Designing a minibinder against a core-binding (CB) domain-containing protein

The target is a core-binding (CB) domain-containing protein, possibly a single domain of it.

Target sequence: MFFKNYIEDWLNIYKKPTVRKITYSVIERNVRLNLIPKFGEYKLKEINRNNYQKWINSLPERYSLGTIRRIHSIMNSAINDAVFRLSHFAL

Starting binder, 75 residues: EDINSPEYQEFLRDLLAEAEELKKNGNASVRRKARAIERLARSKSPMDHMLAMFISLAAMLNVVEIQFEEGENAQ

Modelled complex:
Amino acid sequence: MFFKNYIEDWLNIYKKPTVRKITYSVIERNVRLNLIPKFGEYKLKEINRNNYQKWINSLPERYSLGTIRRIHSIMNSAINDAVFRLSHFAL
Amino acid sequence: EDINSPEYQEFLRDLLAEAEELKKNGNASVRRKARAIERLARSKSPMDHMLAMFISLAAMLNVVEIQFEEGENAQ
Repeated sequence: MFFKNYIEDWLNIYKKPTVRKITYSVIERNVRLNLIPKFGEYKLKEINRNNYQKWINSLPERYSLGTIRRIHSIMNSAINDAVFRLSHFAL
Repeated sequence: EDINSPEYQEFLRDLLAEAEELKKNGNASVRRKARAIERLARSKSPMDHMLAMFISLAAMLNVVEIQFEEGENAQ
């Protein structure tokens, strides 16, 4: 499964109906501008500590620490939402 | 998806290797995740394999370091 397919489904199916409109627009913009350009063509299994950490370490040239933490928080939220939902379907 | 393909079997082996690493170097919470990854990767269910992959990704994200020098360490 490609990361772009997962993250777009997460945005549209799970995030959009569960957060306020302004919050969704912030998350959507960060996904579109930051996560998809880097990882969109990766399969989920190809994302690992080495390539993700290298990418994070490159961001201070463009972004503040607070912005980098926001980007990482969005990625972390998307991945943990999958863990939560798939665990509940395994009931 | 063909779980018997060499590519898919390598994916499952990689999940099991991640679980072993987490068991060696983790606290109780991380070791629980490692055991979950291991159990799910050994299942015959592709849905369980997908869940194991996401748990592995979540564990990776927890160990990522986000810091850079701010110049705050003046003497």

All structures and binding outcomes described here come from computational prediction rather than measurement.

Q: The first round makes the change F68W, near the end of the binder's third helix. What does a larger aromatic ring do here?

A: Predicted binding stays about the same. The phenylalanine lies against target P60, L65 and I68, whereas tryptophan keeps only L65. Losing these contacts at no clear cost suggests that an exact fit matters little here. The starting design is kept.

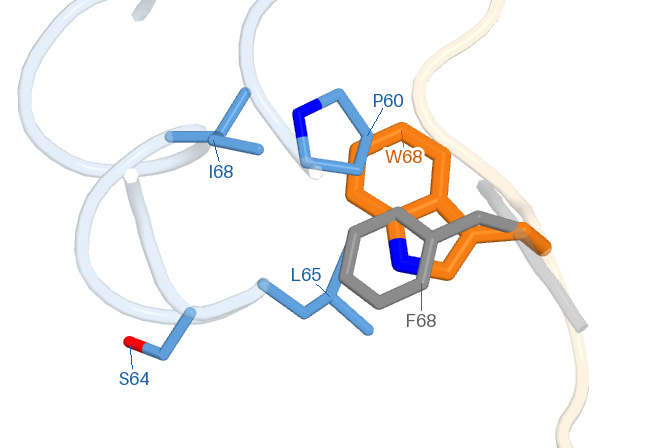
The binder change F68W, with the old side chain in gray, the new one in orange, and target P60, S64, L65 and I68 in blue. Dashes in these pictures mark polar contacts in a single prediction; the text follows the consensus of the predictions, so the two can differ.

Q: What happens when L51Q, L57M and V64S are made together in the binder's third helix?

A: The modelled interaction gets weaker. Methionine at 57 meets target L44, I47 and I79, just as leucine does. Glutamine at 51 keeps target L86 but loses V83, and serine at 64 gives up valine's contacts with target Y52 and H72. Neighbouring contacts also shift. The two polar replacements are the likelier cause, though neither is tested alone, and all three changes are dropped.

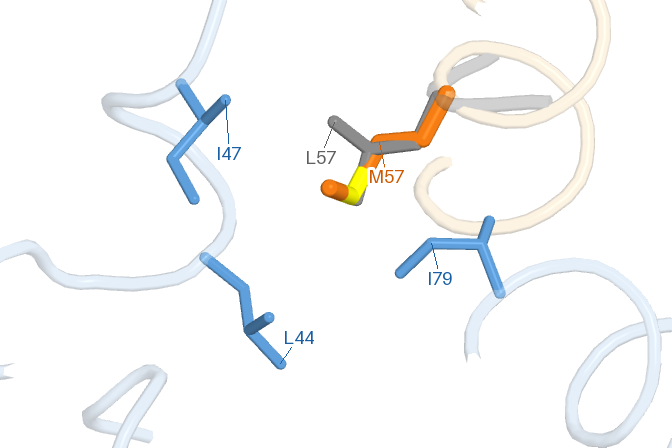
Binder L57M beside target L44, I47 and I79.

Q: How does the same helix respond to M60D, L61H and V64Y?

A: The predicted effect is strongly negative, and the binder can no longer be placed reliably on the target. In the starting design, binder M60 rests against target N48, R49 and Y52, while binder L61 sits among target Y52, H72, M75, N76 and I79. A charge, a polar ring and a bulky tyrosine may together disrupt this patch, but there are no trustworthy new contacts to interpret. The set is discarded.

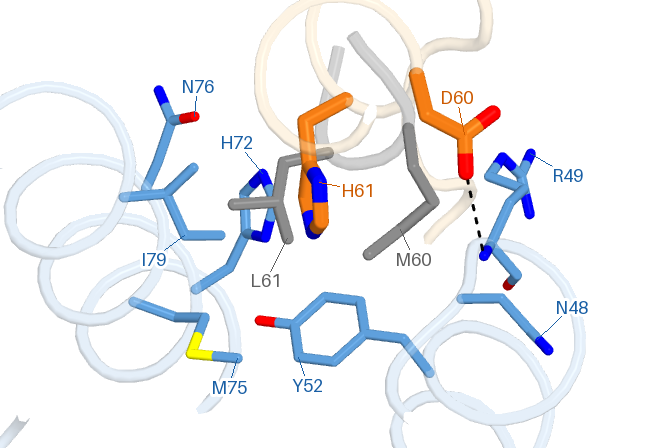
Binder L61H and M60D with target N48, R49, Y52, H72, M75, N76 and I79.

Q: What about F54L, M60N and E70L, also in the third helix?

A: This combination is predicted to weaken binding. Binder F54 spans a hydrophobic patch formed by target Y6, L44, I79, A82 and L86, of which leucine reaches only A82. Asparagine at 60 retains target R49 but loses N48 and Y52. Position 70 makes no lasting contact in either form, so reduced packing at 54 and 60 is the plausible explanation. The starting design stays.

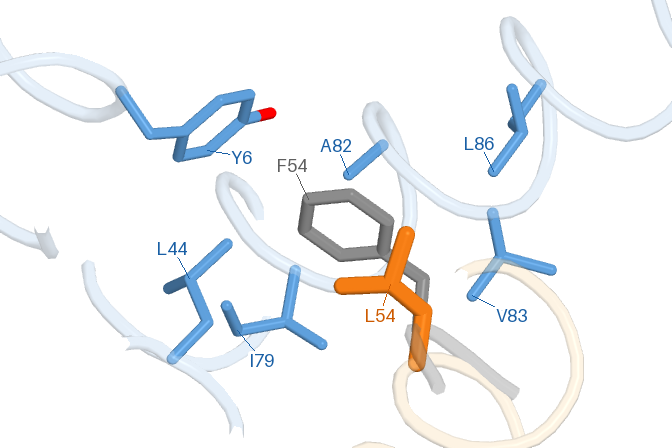
Binder F54L among target Y6, L44, I79, A82, V83 and L86.

Q: Suppose the binder takes F54N, L61F and V63S. How does it fare?

A: The modelled interaction gets much weaker, with no dependable arrangement of the complex. A small polar group replaces the ring at 54, a bulkier ring replaces leucine at 61, and serine replaces the valine that leans on target R49. Lost hydrophobic surface and crowding could both contribute, but their effects cannot be separated. None of these changes is kept.

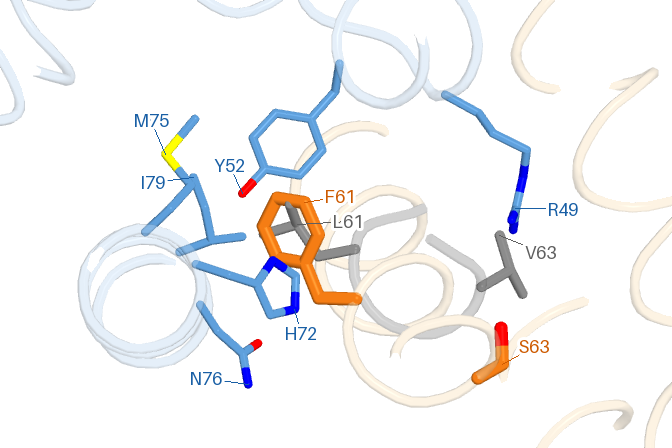
Binder L61F and V63S with target R49, Y52, H72, M75, N76 and I79.

Q: K44S removes a positive charge from a binder loop. What follows?

A: The predicted effect is neutral. Neither lysine nor serine has a stable contact with the target, which probably explains the indifference. The binder keeps K44.

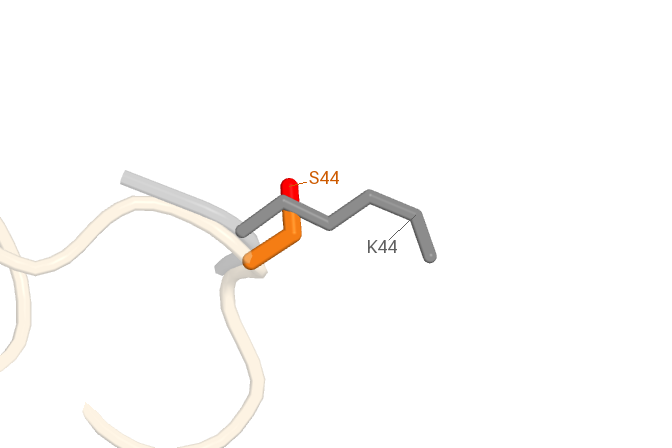
Binder K44S, with no target residue near enough to draw.

Q: In the binder's first helix, E7D shortens an acidic side chain. Does that matter?

A: Predicted binding is essentially unchanged. Glutamate and aspartate both just graze target K45, and the negative charge is preserved, so little differs at this edge of the interface. The change is not carried forward.

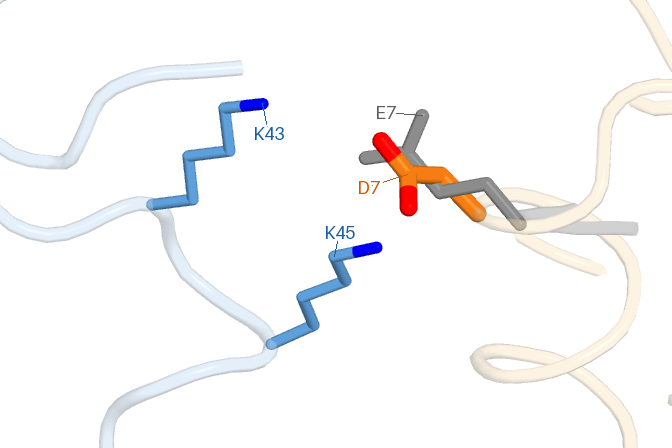
Binder E7D near target K43 and K45.

Q: What comes of E65L, which trades an acid for a hydrophobic side chain in the third helix?

A: The modelled interaction is about as strong as before. Binder position 65 hydrogen bonds to target Q53 through the backbone, which leucine can do too. Binder F68 picks up a contact with target I56, without evident benefit. E65 stays.

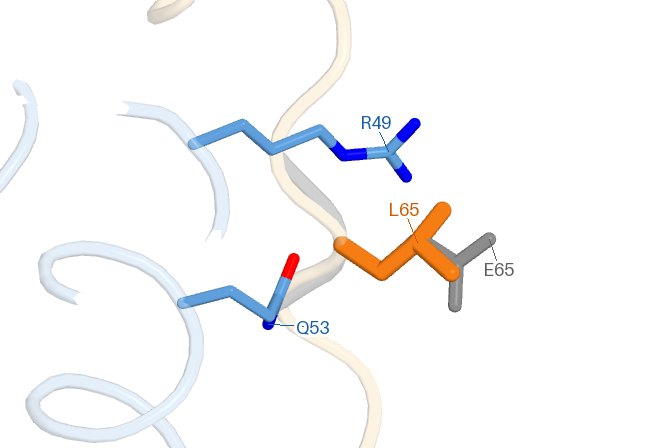
Binder E65L alongside target R49 and Q53.

Q: This round combines E7F in the first helix with F54N and E65F in the third. What is the result?

A: The set is predicted to weaken binding greatly. Asparagine at 54 holds only target L86 out of the whole hydrophobic patch, and binder M50 loses target M1 and L86. The new rings offer little in return: binder F7 finds no steady partner, and F65 merely brushes target I56 while the backbone bond to Q53 disappears. F54N is a reasonable suspect, although it is not isolated. The starting design remains the best design so far.

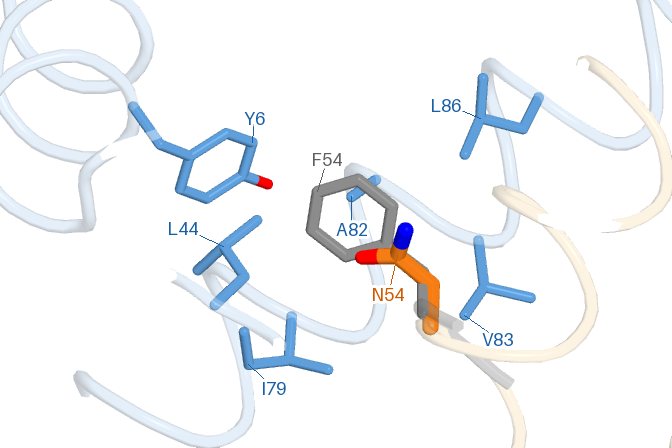
Binder F54N with target Y6, L44, I79, A82, V83 and L86.

Q: Where do M50L, M60L and L61K, all in the third helix, leave the binder?

A: Their predicted effect is negative and large. Lysine at 61 touches only target N76, losing the rest of leucine's contacts and the backbone hydrogen bond to target H72. Leucine at 50 loses target M1, and leucine at 60 loses target N48. A charged group probably sits poorly by target M75 and I79, though the other changes may add to the cost. All three are set aside.

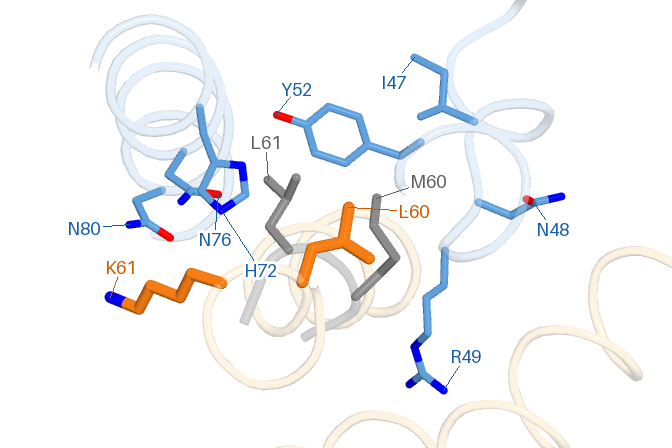
Binder L61K and M60L with target I47, N48, R49, Y52, H72, N76 and N80.

Q: What does F54G do on its own?

A: The modelled interaction gets far weaker. Glycine has no side chain to fill the hydrophobic patch and only skims target I79 and V83. Binder M50 and I55 lose their target contacts too, and a new one between binder L51 and target S87 does not compensate. This single change ties the loss to position 54, most likely through missing packing, although glycine may also loosen the helix. F54 is retained.

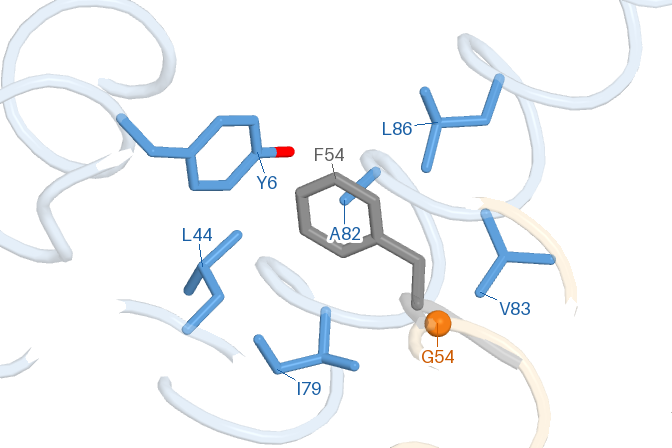
Binder F54G facing target Y6, L44, I79, A82, V83 and L86.

Q: How do M50T, V63I and N73R, spread along the third helix, affect the design?

A: Together they are predicted to strengthen binding. Threonine at 50 has only a faint contact with target L86, where methionine reaches both M1 and L86. Isoleucine at 63 still leans on target R49 but lacks the backbone hydrogen bond, and position 73 has no steady partner before or after. These contacts do not explain the gain, and no one change can take the credit. All three are carried forward as the best design so far.

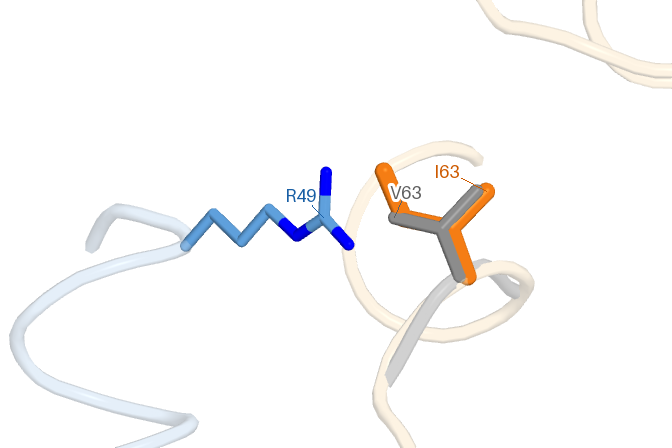
Binder V63I next to target R49.

Q: On this new background, what is the effect of M47A, early in the third helix?

A: Predicted binding holds level. Binder M47 now rests on target F89, and alanine is too short to keep that contact, which therefore seems dispensable. With nothing gained, the methionine stays.

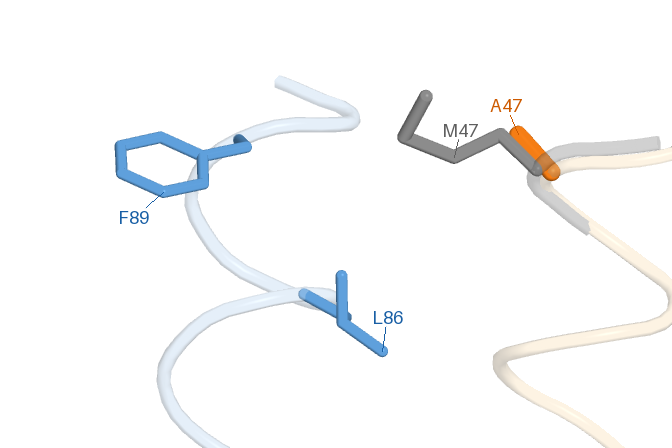
Binder M47A near target L86 and F89.

Q: And if the binder instead receives M47I, F54A and V64A?

A: A large weakening of binding is predicted. Alanine at 54 touches only target V83 in place of the ring's broad patch, and alanine at 64 keeps target Y52 but loses H72. Isoleucine at 47 reaches target F89 and A90, and binder T50 and M60 gain some contact, yet this is not enough. Given the glycine result, the missing ring is probably the main cause. The set is dropped.

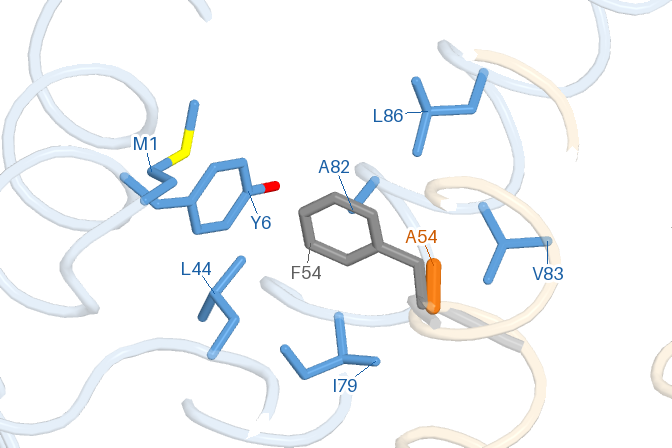
Binder F54A with target M1, Y6, L44, I79, A82, V83 and L86.

Q: What happens with L61A, Q67M and R73P in the later part of the third helix?

A: The predicted effect is negative. Alanine at 61 preserves the backbone hydrogen bond to target H72 and still touches N76, but no longer packs against Y52, H72, M75 or I79. Methionine at 67 only grazes target R49 and Q53. Elsewhere, binder F68 gains contacts while F54, E65 and I66 lose some. The smaller side chain at 61 is a likely cause, though proline at 73 could disturb the helix end without touching the target. These changes are not kept.

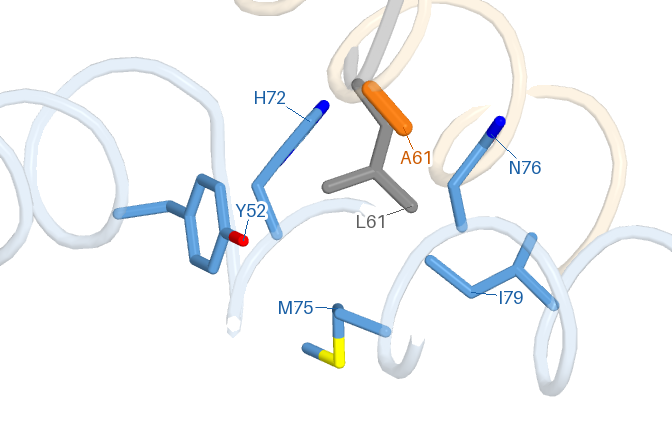
Binder L61A among target Y52, H72, M75, N76 and I79.

Q: I66K puts a positive charge in place of a hydrophobic side chain in the same helix. Which way does it go?

A: The modelled interaction hardly changes in strength. Isoleucine lies against target R69 and H72, while lysine settles on no target residue. Neighbours may make up the difference: binder E65 meets target H72 instead of Q53, binder Q67 hydrogen bonds to target Q53, and binder F68 reaches target I68. The design keeps I66.

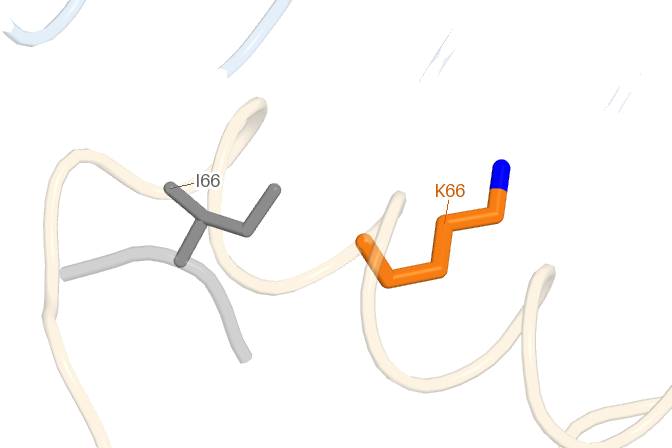
Binder I66K, with the old binder laid onto the new pose and no target residue close enough to draw.

Q: What does N25H, in a binder loop, do?

A: Its predicted effect is positive. Neither asparagine nor histidine makes lasting contact with the target, so the influence is presumably indirect. Binder M60 gains target I47, binder E65 trades its backbone bond to target Q53 for a salt bridge with target R69, and binder Q67 hydrogen bonds to target Q53. Binder I66 loses target H72. The new pairings may account for the gain, but how the loop brings them about is unclear. N25H is kept.

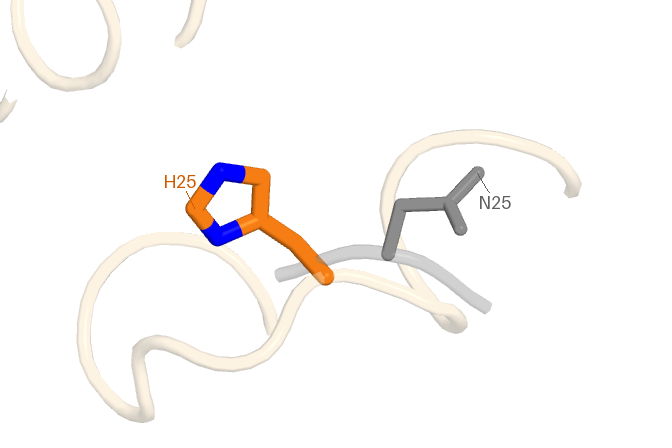
Binder N25H, with no target residue within drawing distance.

The best design overall carries N25H, M50T, V63I and N73R. It is predicted to bind more strongly than the starting design, and its interface is modelled with confidence.

Final binder: EDINSPEYQEFLRDLLAEAEELKKHGNASVRRKARAIERLARSKSPMDHTLAMFISLAAMLNIVEIQFEEGERAQ

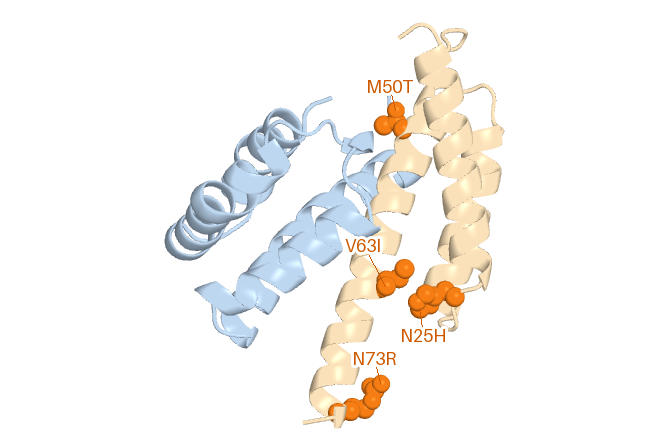
The whole final complex, with the target in pale blue, the binder in pale orange, and the side chains from N25H, M50T, V63I and N73R as orange spheres.

For this target, the predictions favor a binder helix with a broad hydrophobic face. The clearest preference is for phenylalanine at binder position 54, covering target Y6, L44, I79, A82 and L86. Leucine is favored at 61, against target Y52, H72, M75, N76 and I79, although that evidence comes only from combined changes. Hydrophobic side chains at binder L51, L57, M60 and V64 extend this face. Toward the helix end, the favored model adds polar pairings, with binder E65 and E72 forming salt bridges to target R69 and binder Q67 hydrogen bonding to target Q53.

The predictions tolerate the single changes tried at binder positions 7, 44, 47, 65, 66 and 68, and they favor H25 and the combination of T50, I63 and R73 for reasons the contacts leave open. They disfavor removing the ring at 54, and they disfavor combinations that make 61 smaller, bulkier or charged, or that put polar side chains at 51, 60 or 64.